Engineer: A tyrosine stands out on one strand of this site, with phenylalanines and leucines nearby. The target is a DUF4183 domain-containing protein, and the binder is a 66-residue minibinder.

Target sequence: MATKLFKLVVDAVTTTDTDIHPEVENYFYELSETERSGSTVTIPSTLFTDSEGTAVTGNLTTAAANNGYYLLFINGVLQQSSLYTVSVDGSEVVITNADSILVGTPITLVVNNFVPDSDSTTTVTT

Starting binder: HIAKRRLELLPELYKDNPPLSRFAENMLDQFEQAERNSPGFSDKKFEVMEDQMVREFEIYARAQAQ

Modelled complex:
Amino acid sequence: MATKLFKLVVDAVTTTDTDIHPEVENYFYELSETERSGSTVTIPSTLFTDSEGTAVTGNLTTAAANNGYYLLFINGVLQQSSLYTVSVDGSEVVITNADSILVGTPITLVVNNFVPDSDSTTTVTT
Amino acid sequence: HIAKRRLELLPELYKDNPPLSRFAENMLDQFEQAERNSPGFSDKKFEVMEDQMVREFEIYARAQAQ
Repeated sequence: MATKLFKLVVDAVTTTDTDIHPEVENYFYELSETERSGSTVTIPSTLFTDSEGTAVTGNLTTAAANNGYYLLFINGVLQQSSLYTVSVDGSEVVITNADSILVGTPITLVVNNFVPDSDSTTTVTT
Repeated sequence: HIAKRRLELLPELYKDNPPLSRFAENMLDQFEQAERNSPGFSDKKFEVMEDQMVREFEIYARAQAQ
């Protein structure tokens, strides 16, 4: 009923700074030998569980270029981003130099994307 | 970046605690890689990233004390 009135007010206002915050997705996996090949561990997206404990059924959320970042923890220890790769489509995570990771070790991937994407002025286009 | 200041201090601050010092070095390395690889990040985005990394460090440090 009053929905259109709200849009008119917002579009007429000057540019403002917008608070940004990360939208966070958490993914959990425990190491299994099935995913190890030599010094590399390759984890398909469907072997992760989400923060509600539900198995992932598609691709992982990925960090958008210039708008997101990953954190990866092996047994609670943050890893340098050069030691792992999240595939562009989110279908897998590859960890290199993983020779010493024991079976059952918890691996957590945190995916952050900022909301809103822009942290500068909002441009009025009418 | 002003947001980097805390990350630069932590390795030295914890030099007598190798697990914490190493965690802090990894945070600094990741931040520096983000500076090179995310040229579109604003200072605000770097601040938010640093705040999260420092929080994760505090969680790790608390777990080490138990």

How do they meet?

Analyst: Every structure and every verdict on binding here comes from computation, not experiment. That tyrosine is target Tyr69. The binder's third helix lies across it and target Leu71, Phe73 and Phe114. The second helix follows target Val77 to Gln80, and the connecting loop sits by target Asn66. Each mutant is built on and compared with the incumbent, the best design so far.

Engineer: What does mutating binder glutamate 56 to aspartate do?

Analyst: The glutamate, in the third helix, rests against target Phe73. The mutant is predicted to bind far worse and has no reliable pose. Aspartate may offer the ring too little nonpolar surface.

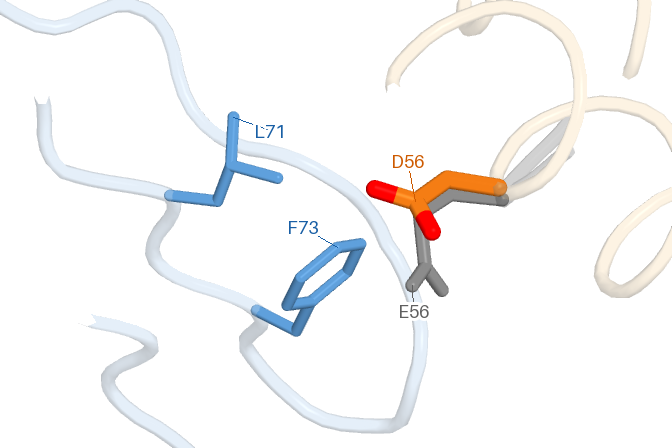
Glutamate 56 to aspartate is overlaid on the earlier pose, with the old side chain gray, the new one orange, and target Leu71 and Phe73 blue. Dashes in these pictures mark polar contacts in a single prediction; the text counts only contacts that most of the models share.

Engineer: And serine 42 to leucine with tyrosine 60 to alanine?

Analyst: The loop serine hydrogen-bonds to target Asp119, while the third-helix tyrosine covers target Gly76 and Val77. The predicted effect is strongly negative, leaving the binder's placement uncertain. Losing either the serine hydroxyl or the ring could explain it.

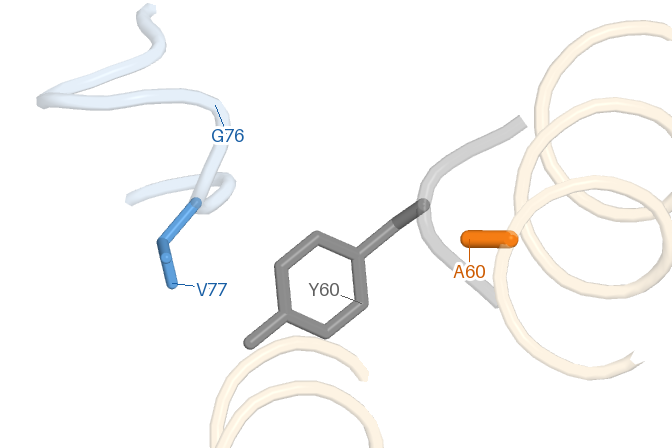
Tyrosine 60 to alanine is overlaid on the earlier pose beside target Gly76 and Val77.

Engineer: What about methionine 27 to glutamate, serine 42 to alanine and lysine 44 to glutamate?

Analyst: The originals touch target Leu78, Asp119 and Ile20, respectively. This mutant is far inferior by the score, with no dependable pose. Carboxylates beside two hydrophobic residues may be costly, but a hydrogen-bonding group disappears too.

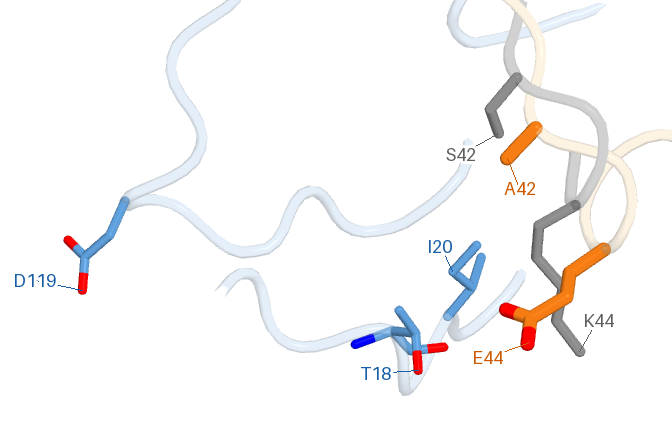
Lysine 44 to glutamate and serine 42 to alanine appear with target Thr18, Ile20 and Asp119.

Engineer: Glutamine 30 to methionine, together with methionine 49 to alanine?

Analyst: From the second helix, the glutamine hydrogen-bonds to the backbone of target Tyr70. From the third, the methionine leans on target Tyr69. The mutant is predicted to bind much more weakly, and its contacts are unresolved. Methionine cannot replace the amide and alanine offers little packing, so either may contribute.

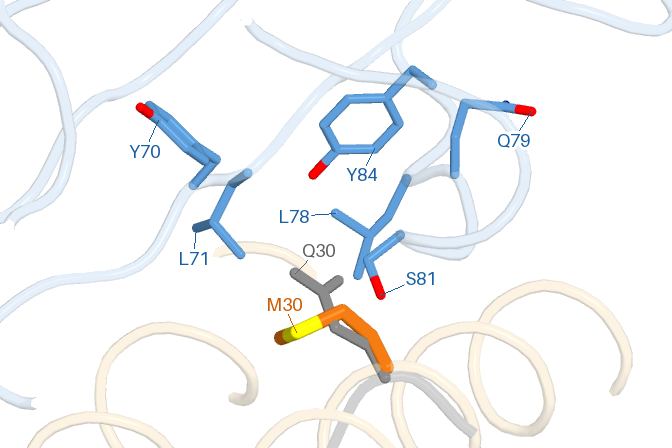
Glutamine 30 to methionine is overlaid on the earlier pose near target Tyr70, Leu71 and Tyr84.

Engineer: How about aspartate 29 to tyrosine and glycine 40 to threonine?

Analyst: The aspartate lies against target Gln80, and the loop glycine's backbone hydrogen-bonds to target Asn66. The predicted effect is large and negative, and no trustworthy complex emerges. Tyrosine might crowd the second helix's contact, or threonine might resist a turn that glycine allows.

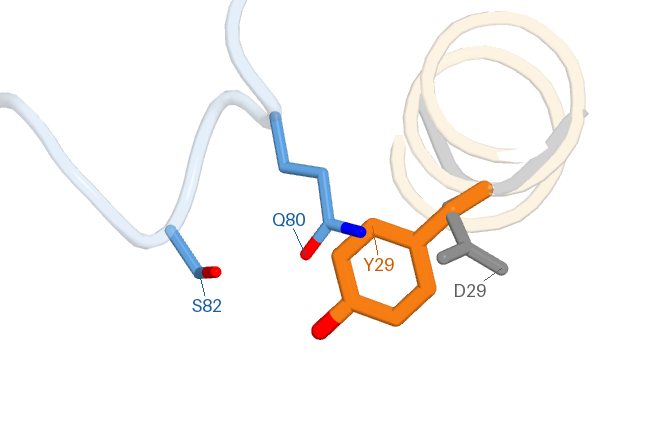
Aspartate 29 to tyrosine is overlaid on the earlier pose by target Gln80 and Ser82.

Engineer: Take glutamine 30 to phenylalanine, lysine 45 to serine and methionine 49 to leucine.

Analyst: The glutamine and methionine meet target Tyr70 and Tyr69, as before. The third-helix lysine touches target Ile20 and Phe114, hydrogen-bonds to target Asn66, Asn67 and Asp117, and forms a salt bridge with that aspartate. By the score, the mutant is far inferior. Without a reliable pose, I cannot separate lost polar contacts from altered packing.

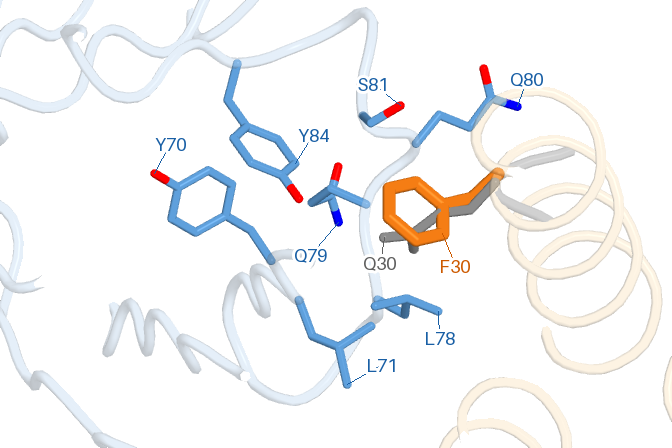
Glutamine 30 to phenylalanine is overlaid on the earlier pose among target Tyr70, Leu71, Leu78 and Tyr84.

Engineer: What of phenylalanine 23 to valine, methionine 27 to tryptophan and aspartate 29 to threonine?

Analyst: All sit in the second helix. The phenylalanine covers target Phe73, Val77 and Leu78, while the others meet target Leu78 and Gln80. The mutant is predicted to bind worse. Tryptophan reaches target Phe73 and Leu78, but valine and threonine make no lasting contact. Binder Asn26 and Gly40 also lose hydrogen bonds to target Leu78 and Asn66. The new ring apparently cannot offset those losses.

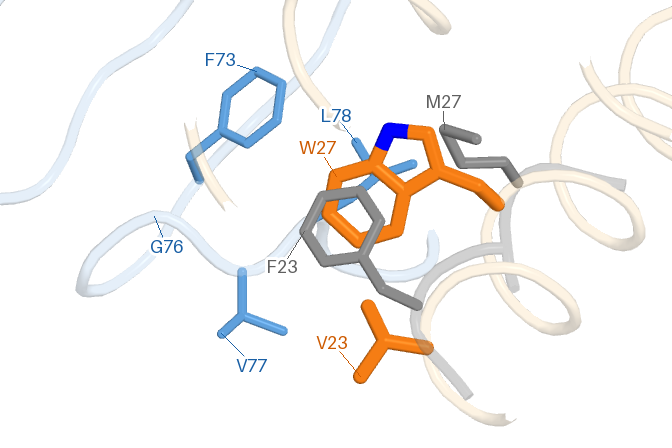
Methionine 27 to tryptophan and phenylalanine 23 to valine appear by target Phe73, Val77 and Leu78, with the old binder overlaid on the new pose.

Engineer: And phenylalanine 41 to valine with methionine 53 to tyrosine?

Analyst: The loop phenylalanine nestles against target Asn66 through Tyr69 and Phe114, and the methionine touches target Leu71. The predicted effect is strongly negative, with no settled placement. Valine may underfill the loop's contact, or tyrosine may crowd the third helix's.

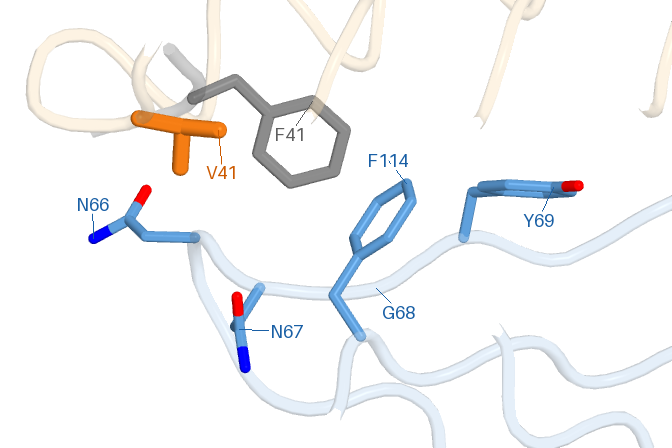
Phenylalanine 41 to valine is shown against target Asn66 through Tyr69 and Phe114.

Engineer: Lysine 44 to alanine plus glutamate 56 to valine?

Analyst: These touch target Ile20 and Phe73, respectively. The mutant is inferior by the score. Valine keeps its contact, while alanine only grazes its partner. The binder shifts, its Phe41 and Gln52 losing their packing against target Tyr69, and the latter against target Leu71 too. That shift may be the cost, though either mutation could cause it.

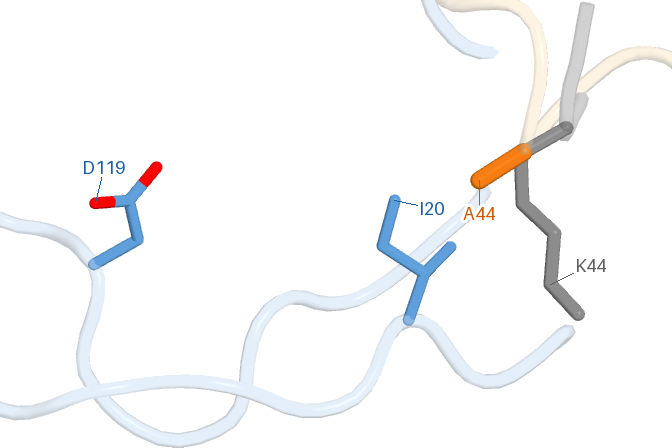
Lysine 44 to alanine appears beside target Ile20 and Asp119.

Engineer: What does phenylalanine 41 to serine do alone?

Analyst: It replaces the ring lying between the target's Asn66 loop, Tyr69 and Phe114. This mutant is predicted to bind far more weakly and cannot be placed with confidence. As a lone mutation it isolates the position, suggesting that a small polar group cannot stand in for that broad packing surface.

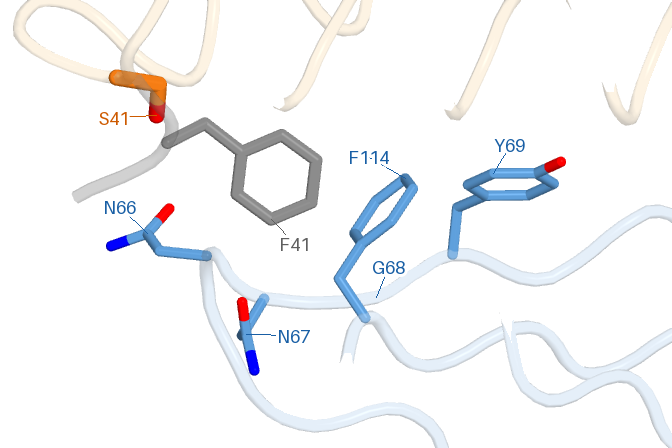
Phenylalanine 41 to serine is shown with target Asn66, Tyr69 and Phe114.

Engineer: Consider aspartate 29 to glutamine, phenylalanine 41 to leucine and glutamate 56 to valine.

Analyst: The originals meet the target at Gln80, the Tyr69 patch and Phe73. The mutant is predicted to bind much worse, with no credible pose, so the starting design remains the incumbent. Leucine may be a poor substitute for a flat ring, though the other mutations cloud that inference.

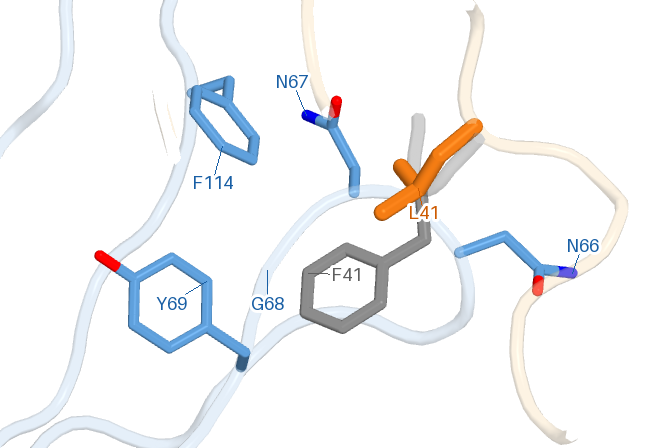
Phenylalanine 41 to leucine is shown near target Asn66, Tyr69 and Phe114.

Engineer: What about glutamine 33 to histidine?

Analyst: This second-helix glutamine only brushes target Ser81 and Ser82. The predicted effect is positive, and the mutant becomes the incumbent. Histidine settles against target Ser81, whose backbone gains a hydrogen bond with binder Asp29. A compact polar ring plausibly fills out this polar edge.

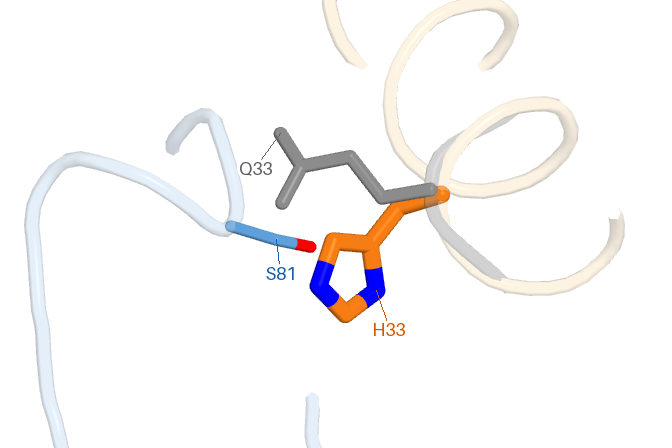
Glutamine 33 to histidine appears beside target Ser81, with the old binder overlaid on the new pose.

Engineer: And histidine 1 to glycine with methionine 27 to alanine?

Analyst: The terminal histidine has no stable target contact, and the methionine rests on target Leu78. This mutant is superior by the score, so both mutations carry forward. Glycine stays out of contact, and alanine hardly reaches the leucine. Binder Asp29 and Gln30 gain hydrogen bonds to target Ser81 and Tyr84, respectively. Bonds from binder Asn26 to target Gln80 and binder Gln30 to target Ser81 go, as does binder Gln52's packing against target Leu71. A smaller side chain may let the helix reseat, but this mixed exchange gives no clear explanation.

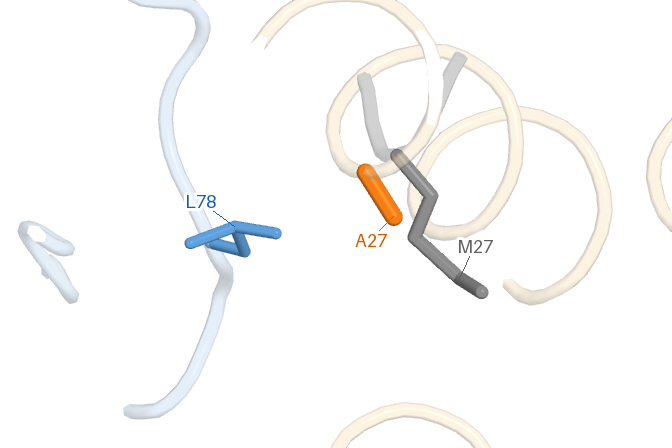
Methionine 27 to alanine is shown next to target Leu78.

Engineer: Phenylalanine 41 to glutamate, with glutamine 52 to asparagine?

Analyst: Both originals lie against target Tyr69, and the glutamine also hydrogen-bonds to it. The mutant is far inferior by the score and lacks a reliable pose. A charge probably suits the ring's niche poorly, and the shorter amide may not reach its partner.

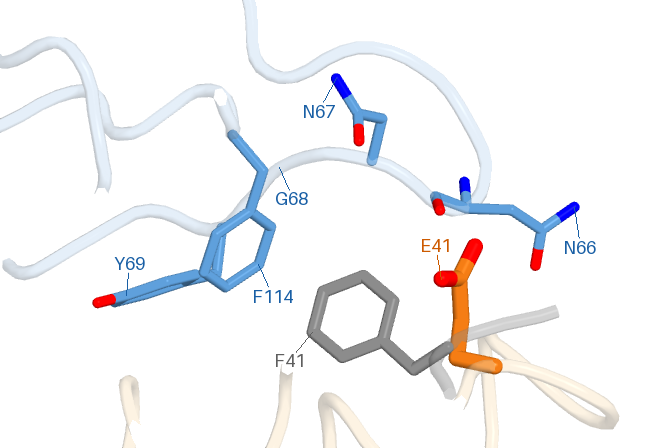
Phenylalanine 41 to glutamate is overlaid on the earlier pose by target Asn66, Tyr69 and Phe114.

Engineer: How about serine 38 to asparagine, lysine 45 to glutamine and valine 48 to tyrosine?

Analyst: The loop serine skims target Asn66 and Gly68, the lysine holds its polar network, and the third-helix valine touches target Pro22 and Phe114. The mutant is predicted to bind more tightly and takes over as incumbent. Asparagine hydrogen-bonds to the target backbone at Asn66, Asn67 and Gly68. Glutamine gives up the lysine's polar bonds but still meets target Ile20 and Phe114, and tyrosine keeps valine's partners. Binder Asn37 and Pro39 now engage target Asn66, and binder Ala34 meets target Tyr69, although binder Phe23 leaves target Phe73. Closer pairing of the loops may outweigh the lost salt bridge, but no mutation earns the credit alone.

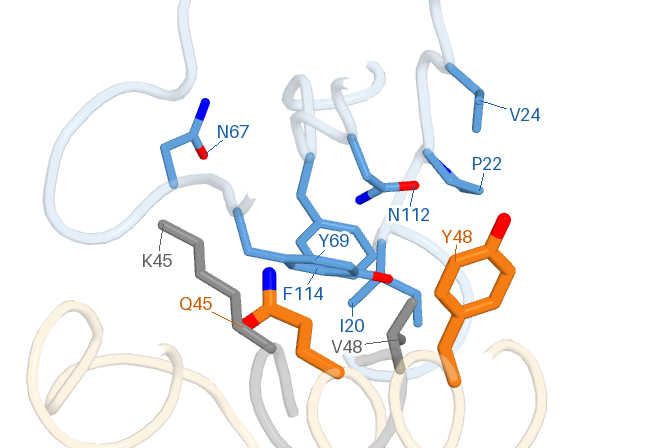
Valine 48 to tyrosine and lysine 45 to glutamine appear with target Ile20, Pro22, Asn67 and Phe114.

Engineer: What of phenylalanine 23 to glutamine, asparagine 26 to aspartate and phenylalanine 41 to alanine?

Analyst: Binder Phe23 covers target Val77 and Leu78. The asparagine bonds to that leucine's backbone and touches target Gln79 and Gln80, while binder Phe41 occupies its niche. The predicted effect is strongly negative, and the pose is uncertain. Removing both rings probably strips packing from separate patches, and the new charge may add to the cost.

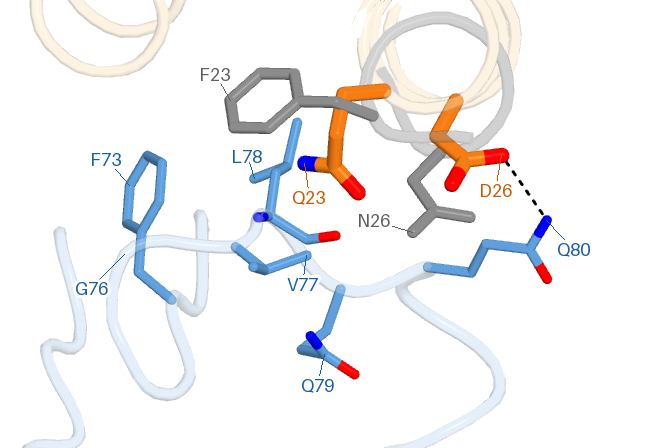
Phenylalanine 23 to glutamine and asparagine 26 to aspartate appear with target Phe73 and Gly76 through Gln80.

Engineer: And phenylalanine 23 to glutamine by itself?

Analyst: Again the ring starts against target Val77 and Leu78. The mutant is predicted to bind far worse. Glutamine retains only the valine contact, and binder Asn26 and Asp29 lose their packing around target Gln80. New contacts from binder Gln30 and Gln45 apparently do not compensate. The ring likely helps seat the second helix on this hydrophobic patch.

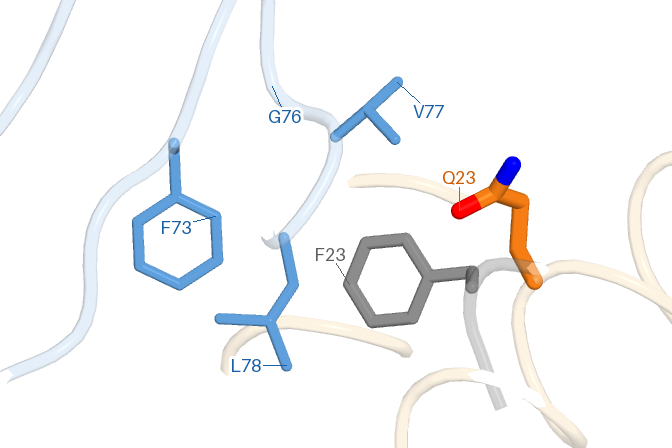
Phenylalanine 23 to glutamine is shown beside target Phe73, Val77 and Leu78.

Engineer: Which design comes out best overall?

Analyst: The incumbent, which is far superior to the start by the score and has a confidently predicted interface. It carries histidine 1 to glycine, methionine 27 to alanine, glutamine 33 to histidine, serine 38 to asparagine, lysine 45 to glutamine and valine 48 to tyrosine.

Final binder: GIAKRRLELLPELYKDNPPLSRFAENALDQFEHAERNNPGFSDKQFEYMEDQMVREFEIYARAQAQ

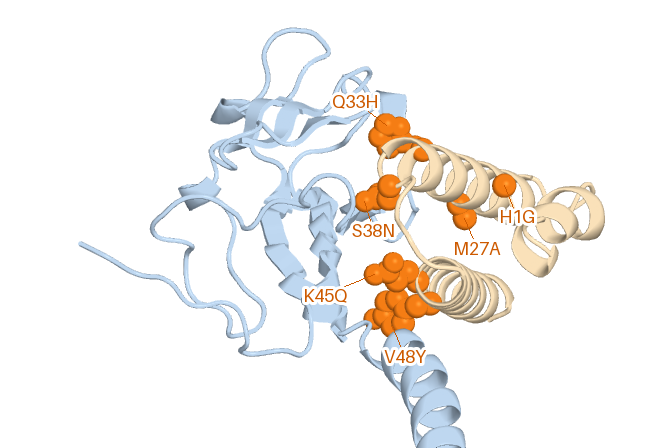
The whole final complex shows the target in pale blue and the binder in pale orange, with changed side chains as orange spheres.

Engineer: So what does this target want from a binder?

Analyst: The predictions favor two aromatic anchors, each supported by a lone mutation: binder Phe41 against the target's Asn66 loop, Tyr69 and Phe114, and binder Phe23 on target Val77 and Leu78. Lone mutations also favor histidine at binder position 33, beside target Ser81, and glutamate over aspartate at 56, against target Phe73.

Less directly, they favor amides at binder positions 26, 30 and 38 that bond to the target backbone, and binder Met49, Gln52 and Met53 over target Tyr69 and Leu71. A small residue at binder position 27, glutamine at 45 and tyrosine at 48 fit, though only combinations support them. The predictions argue against small or polar replacements for either anchor and, more tentatively, against aliphatic ones or new carboxylates beside target Leu78 and Ile20.